# A minibinder against a bacterial sugar-phosphate isomerase

The target, an RpiB/LacA/LacB family sugar-phosphate isomerase: MKKDISFSIGSDAVSASVIKAKEFLDKSNYKYISHGSISGGKSNWVEIAKNVAQDVQNGVSDYGIIFCATGTGVSIVANKFKGIRAALCNNKEIAIAARKWNDANILTMGMMSVKEEDVEEIILSWINTGVDTSELKNIQSIGEIES

The starting design, a 90-residue minibinder: DDLMDAATERYLKRLKDKGEEQGFTVDASALPVGDDIMRARVVFKKDGEPPQFLSANLEFQKKGDDKASLKIYRIAAFVSIEGIDDDDEN

In silico complex, binder last:
Amino acid sequence: MKKDISFSIGSDAVSASVIKAKEFLDKSNYKYISHGSISGGKSNWVEIAKNVAQDVQNGVSDYGIIFCATGTGVSIVANKFKGIRAALCNNKEIAIAARKWNDANILTMGMMSVKEEDVEEIILSWINTGVDTSELKNIQSIGEIES
Amino acid sequence: DDLMDAATERYLKRLKDKGEEQGFTVDASALPVGDDIMRARVVFKKDGEPPQFLSANLEFQKKGDDKASLKIYRIAAFVSIEGIDDDDEN
Repeated sequence: MKKDISFSIGSDAVSASVIKAKEFLDKSNYKYISHGSISGGKSNWVEIAKNVAQDVQNGVSDYGIIFCATGTGVSIVANKFKGIRAALCNNKEIAIAARKWNDANILTMGMMSVKEEDVEEIILSWINTGVDTSELKNIQSIGEIES
Repeated sequence: DDLMDAATERYLKRLKDKGEEQGFTVDASALPVGDDIMRARVVFKKDGEPPQFLSANLEFQKKGDDKASLKIYRIAAFVSIEGIDDDDEN
């Protein structure tokens, strides 16, 4: 049984929010793969979202975290990938709901909207929130749309 | 717990065996995603072909004192593998 959570993390810019996310993953000893500006890559936000979505879809990473200015564009791109449920969560309460009700597997955040001091709490809430059994059928129906 | 883990491992092994019987290399894992819920992810690879993916939520259901089953909510499957869903209905 797999007990260690792994991440694919991407951003189209370096910001205090992205740095806080990396610091949290590092201090918590979570394994992660980096894409975009945090890796020094040349990719734009479409390519970054594709790479993160592919890591999650292919089982290379358990979850994805993507930053961009608003989070909206990377959410749109990631959700084109079968089996991906990307959710824009700019606060802890929405991150909890996205995991609990939607089984979201990619967390997106807008660097314009998320305060850097909130980033750790958002990610931690995401990690610690389990899916509600009562939503399993609704979650399955999302996948049926993609077939 | 031990029953949920064992049931999950049996499910993953059946999918792995089905894929390998049909010429695929199979990478299968499961992650706890809620109380009594495991998320299975299975990737089937064959040289010269795009990978095929299956993702499912597995709800653990105790069926008596030392017996368990999984209710399977297959979410994403783009697979050509025969028999992949033979045991989806417990």

The site spanned the target's N-terminus, a patch around Gln57, Asp62 and Tyr63, the charged residues Arg85, Arg99 and Asp103, and a loop and helix running from Val131 past Gln140. The binder met it with four strands and a loop. All structures were computed, and every gain, loss or retention of binding was a prediction rather than a measurement. Each round began from the working design, the best obtained up to that point.

## Strands 1 and 2

Round 1, Asp5→Leu + Arg41→Ile + Ile75→Phe, was predicted to diminish binding sharply, leaving no reliable pose. On strand 2, Arg41 had formed a salt bridge with target Asp62 and a hydrogen bond to the backbone of target Ser61; isoleucine's side chain can do neither. Binder Ile75 had rested on target Arg85, where phenylalanine may have been too bulky. The effects could not be separated.

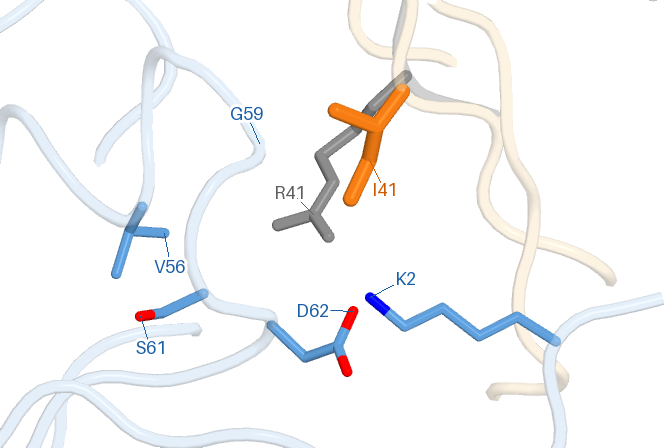
Arg41→Ile laid onto the earlier pose near target Ser61 and Asp62, with the old side chain gray, the new one orange and target residues blue. Only one of the repeated predictions is pictured each time, with dashes for its possible hydrogen bonds; the text follows the consensus of the predictions, so the two can differ.

With Asp5→Ala + Leu31→Val + Ile37→Met in round 2, the modelled interface deteriorated severely. Leu31, on strand 1, had lain against target Asp62 and Tyr63, and Ile37, on strand 2, against target Val131, Thr133 and Leu136. Flexible methionine may have suited the latter patch less than a branched residue, though no dependable complex emerged to show this.

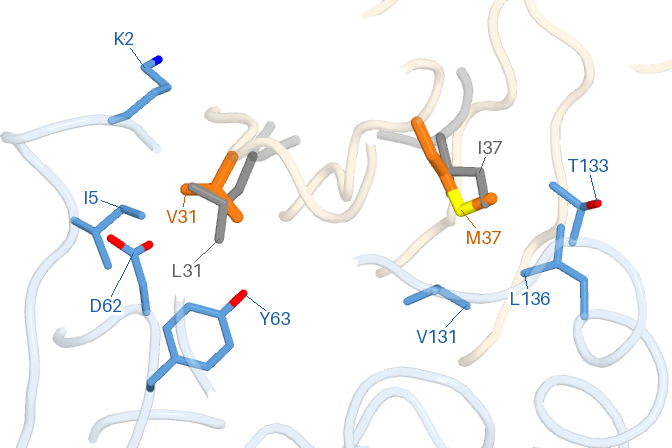
Ile37→Met and Leu31→Val with target Asp62, Tyr63, Val131 and Leu136.

Round 3 combined Ala30→Asn + Leu31→Tyr + Arg39→Gln, and predicted binding fell steeply. Arg39, on strand 2, had paired with target Asp103 despite the like charges of target Arg85 and Arg99 nearby. Neutral glutamine would relieve that repulsion but forfeit the salt bridge. Crowding by the binder's new Tyr31 was another possible cause.

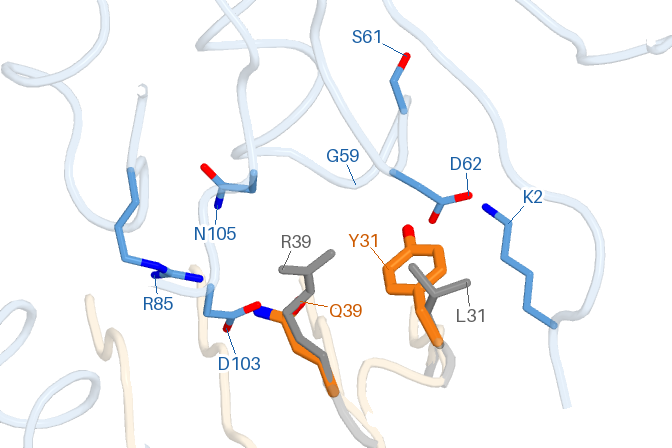
Arg39→Gln and Leu31→Tyr laid onto the earlier pose near target Asp62, Arg85 and Asp103.

## The target's C-terminal helix and flanking patches

Thr8→Leu + Tyr73→Leu, in round 4, was predicted to diminish binding greatly. Thr8, in the binder's first helix, had no persistent target contact, whereas Tyr73, on strand 4, lay across target Leu136, Lys137 and Gln140. The lost ring was the likelier cause, since leucine offers less surface to cover a helix face.

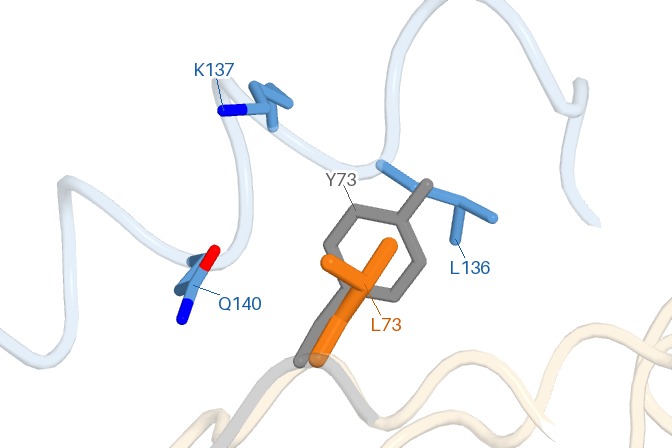
Tyr73→Leu with target Leu136, Lys137 and Gln140.

In round 5, Leu31→Val + Val33→Ile + Ile37→Val left the modelled interface about as good as before and was not adopted. Binder Val31 shifted to target Lys2 and Ile5, Ile33 kept the backbone hydrogen bond with target Val131, and Val37 retained only target Leu136. Binder Ala30 gained a backbone bond with target Lys2. Valine at 31 was thus tolerable here, which shifted suspicion for round 2 toward its companions.

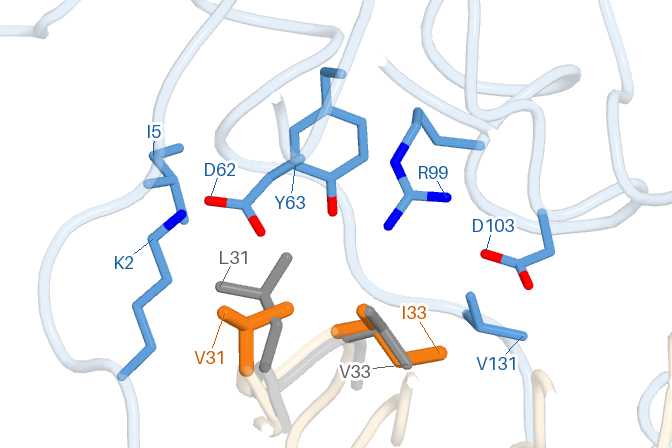
Val33→Ile and Leu31→Val with target Lys2, Ile5, Tyr63 and Val131.

The modelled interface deteriorated badly in round 6, with Glu9→Asn + Tyr73→Arg. Binder Glu9, in the first helix, had only grazed target Met1. Arginine at 73 removed the ring and would have brought positive charge near target Lys137, a plausible reason why no convincing pose remained.

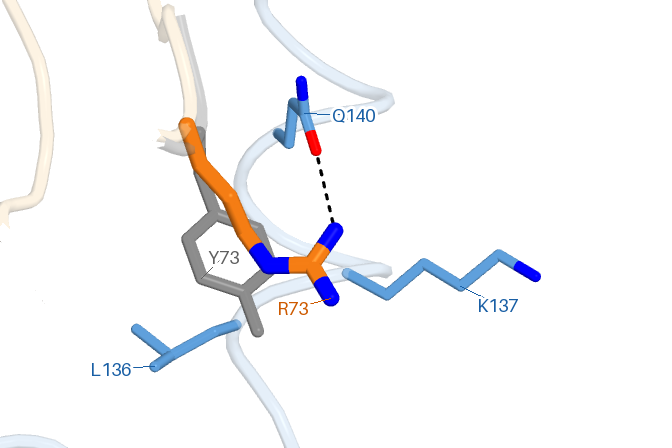
Tyr73→Arg with target Leu136, Lys137 and Gln140.

Round 7, Glu59→Phe + Tyr73→Leu + Ala77→Glu, brought a large predicted loss of binding. Glu59, on strand 3, had touched target Thr133 and Leu136, while the binder's loop residue Ala77 had no regular partner. A new ring at 59 did not rescue a design lacking Tyr73.

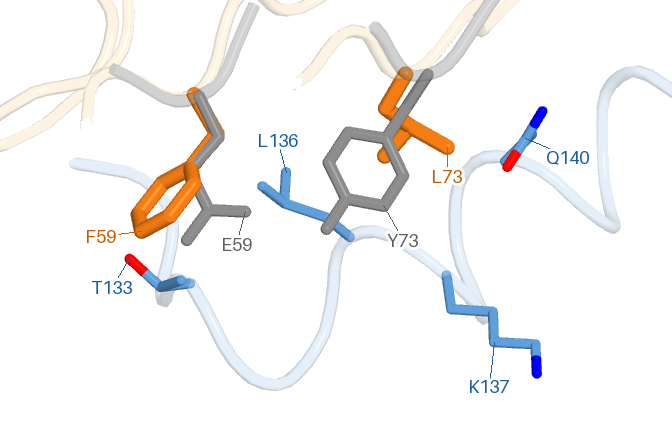
Tyr73→Leu and Glu59→Phe with target Thr133, Leu136 and Gln140.

Glu59→Tyr + Tyr73→Gly was likewise predicted to diminish binding drastically in round 8. Glycine left no side chain to cover target Leu136, Lys137 and Gln140, and may also have loosened strand 4. Whether binder position 59 could accept a ring remained unresolved.

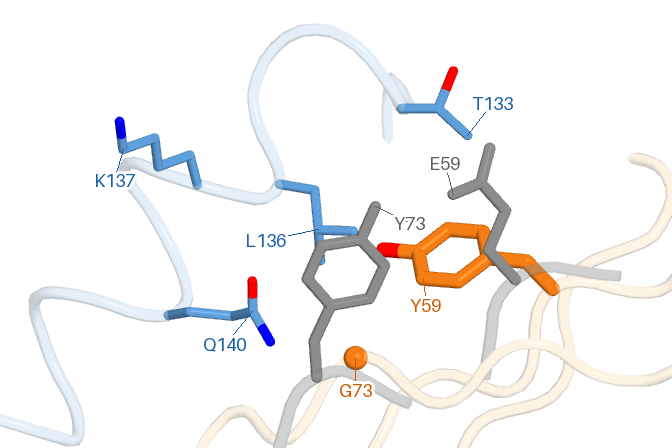
Glu59→Tyr and Tyr73→Gly with target Thr133, Leu136 and Lys137.

In round 9, Tyr73→Val + Arg74→Leu + Ile75→Met made the modelled interface far worse. Binder Arg74 had hydrogen-bonded to target Gln140 through its backbone, which leucine could in principle also do. The shortened side chain at 73 was a more obvious suspect, although methionine near target Arg85 could have contributed.

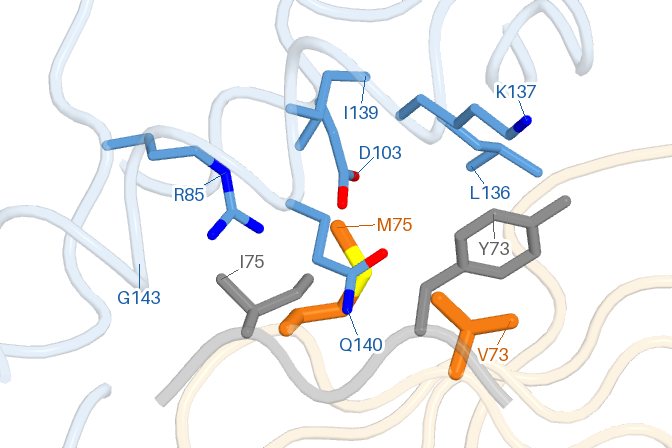
Ile75→Met and Tyr73→Val with target Arg85, Leu136 and Gln140.

## Across the face of the sheet

Round 10 introduced Arg41→Gln + Phe53→Met, with predicted binding essentially unchanged, and the working design stood. Binder Gln41 exchanged the bonds with target Ser61 and Asp62 for a hydrogen bond to the backbone of target Gln57. On strand 3, Met53 still touched target Gln57 but lost Asn58, and binder Ala30 again bonded to target Lys2. The salt bridge from 41 therefore seemed dispensable, at least with a polar substitute.

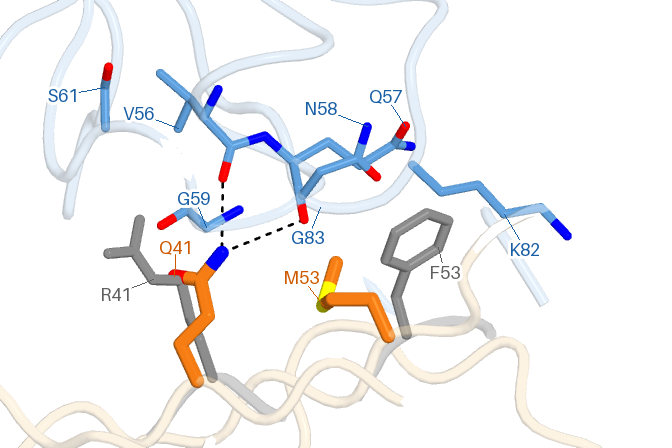
Arg41→Gln and Phe53→Met with target Gln57, Asn58 and Ser61.

For Leu31→Met + Tyr73→Asn + Arg74→Leu, round 11 predicted severely diminished binding. Methionine preserved the hydrophobic character of the binder position facing target Tyr63, but small, polar asparagine probably could not reproduce tyrosine's cover of target Leu136.

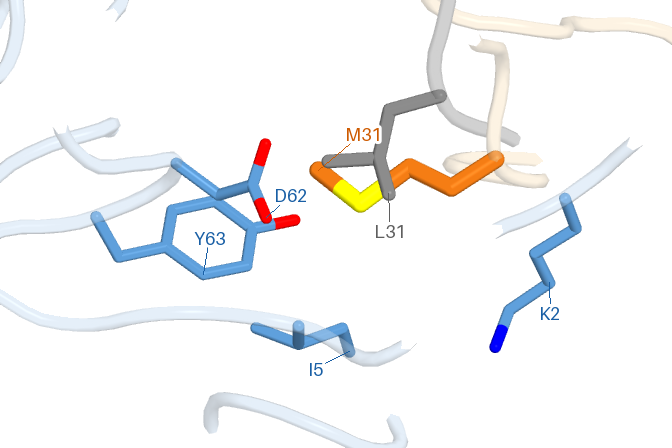
Leu31→Met with target Lys2, Ile5, Asp62 and Tyr63.

Round 12, Asn57→Leu + Glu59→Leu + Phe78→Lys, was predicted to boost binding and became the working design. On strand 3, Leu57 gave up a hydrogen bond to target Asp103 but nestled against that residue, Leu136 and Ile139. Binder Leu59 kept the contacts with target Thr133 and Leu136 without a carboxylate to bury. A better hydrophobic fit was a reasonable explanation, although loop position 78 also changed partners, from target Lys82 to Ser147.

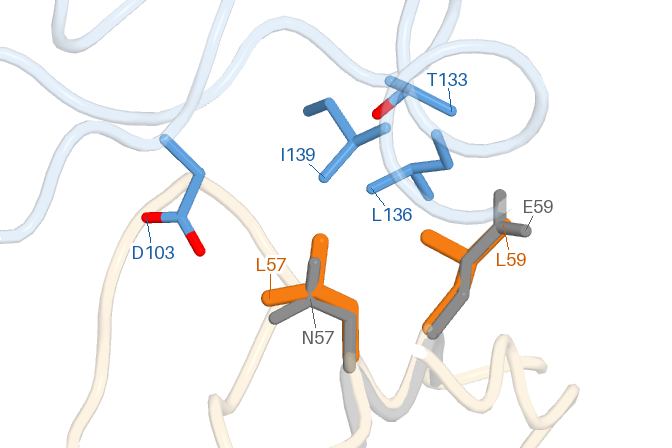
Asn57→Leu and Glu59→Leu with target Asp103, Thr133, Leu136 and Ile139.

With Leu31→Ile + Arg41→Gln in round 13, the modelled interface improved, and both replacements were carried forward. Binder Ile31 still lay against target Asp62 and Tyr63, and its branching may have favored the strand conformation. Gln41 again traded its salt bridge for the backbone of target Gln57. Elsewhere, binder Glu9 gained packing and a hydrogen bond with target Met1. Neither replacement could be credited alone.

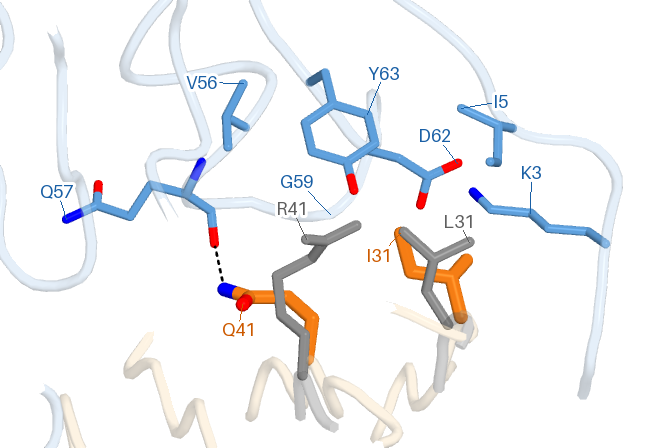
Leu31→Ile and Arg41→Gln with target Gln57, Asp62 and Tyr63.

## The edge strand, the loop and the charged cluster

Round 14 tested Ala30→Lys + Gly34→Trp + Val43→Thr, and predicted binding dropped heavily. On strand 1, Gly34 had skimmed target Gly130 and Val131, where tryptophan may have disturbed the neighboring backbone pairing. Binder Lys30 would also have put positive charge near target Lys2, and Thr43 a hydroxyl where valine had met target Asn58.

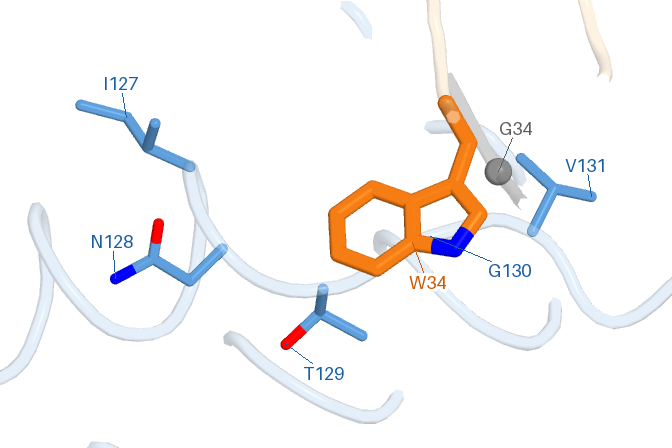
Gly34→Trp with target Thr129, Gly130 and Val131.

The modelled interface improved in round 15 with Thr8→Val + Pro32→Met + Ile75→Gly, giving a new working design. On strand 1, Met32 packed against target Met1, where proline had made no lasting contact, and binder Val8 brushed the same residue. Binder Ala30 gained its backbone bond with target Lys2, while Glu9 lost its packing on Met1. Removing proline may have regularized the strand. In the loop, Gly75 touched the target helix only lightly, as isoleucine had by then, so a side chain there appeared unnecessary.

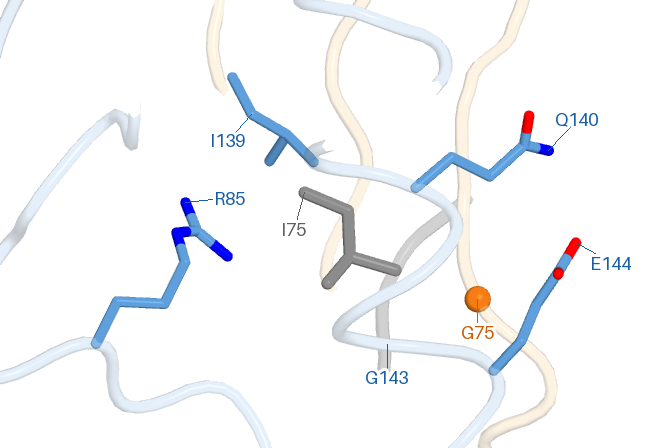
Ile75→Gly with target Arg85, Gln140, Gly143 and Glu144.

Val33→Met + Arg39→Trp, in round 16, was predicted to diminish binding profoundly. Binder Val33 had packed on target Val131 and bonded through its backbone to that residue and Arg99. Binder Arg39 had leaned on target Tyr63 while pairing with Asp103. Tryptophan could not supply that charge, and methionine may have seated the strand less well than valine or isoleucine.

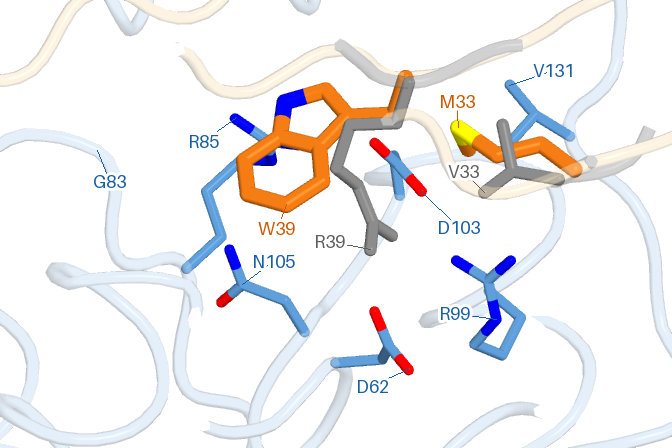
Arg39→Trp and Val33→Met laid onto the earlier pose near target Arg99, Asp103 and Val131.

In round 17, Arg39→Phe + Arg74→Lys + Ala76→Ser caused the modelled interface to deteriorate greatly. The loop replacements were chemically mild, at positions making a backbone bond to target Gln140 and glancing contact with target Gly143 and Glu144. Loss of the salt bridge to target Asp103, shared with rounds 3 and 16, was the more plausible cause.

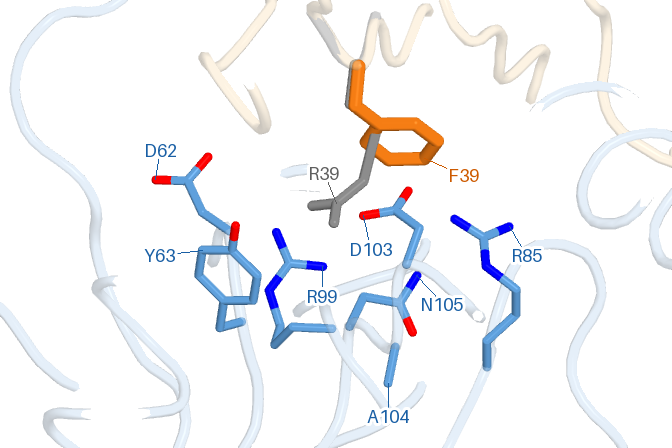
Arg39→Phe laid onto the earlier pose near target Tyr63, Arg85 and Asp103.

## The assembled interface

The best design came from round 15 and also carried the replacements of rounds 12 and 13. Its interface was confidently modelled, and it was predicted to bind far better than the start.

Its sequence: DDLMDAAVERYLKRLKDKGEEQGFTVDASAIMVGDDIMRAQVVFKKDGEPPQFLSALLLFQKKGDDKASLKIYRGAAKVSIEGIDDDDEN

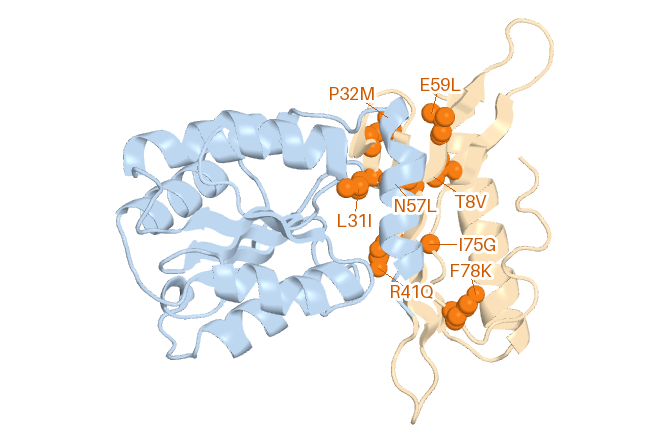
The final complex, with the target pale blue, the binder pale orange and side chains differing from the start as orange spheres.

The predictions favored hydrophobic cover around target Leu136, supplied by binder Ile37, Leu57, Leu59 and Tyr73, together with Arg39 opposite target Asp103. Every variant lacking Tyr73 or Arg39 fared far worse, although neither was replaced alone. Along strand 1, they favored branched aliphatic residues at 31 and 33, methionine at 32 against target Met1, and backbone pairing with target Lys2 and Val131. Binder position 41 suited a hydrogen-bond donor, with or without charge, and 75 needed no side chain. The changes to avoid, judged from these combined replacements, were removal of the ring at 73 or the charge at 39 and, less certainly, isoleucine at 41 or bulky aromatics at 31, 34 and 75.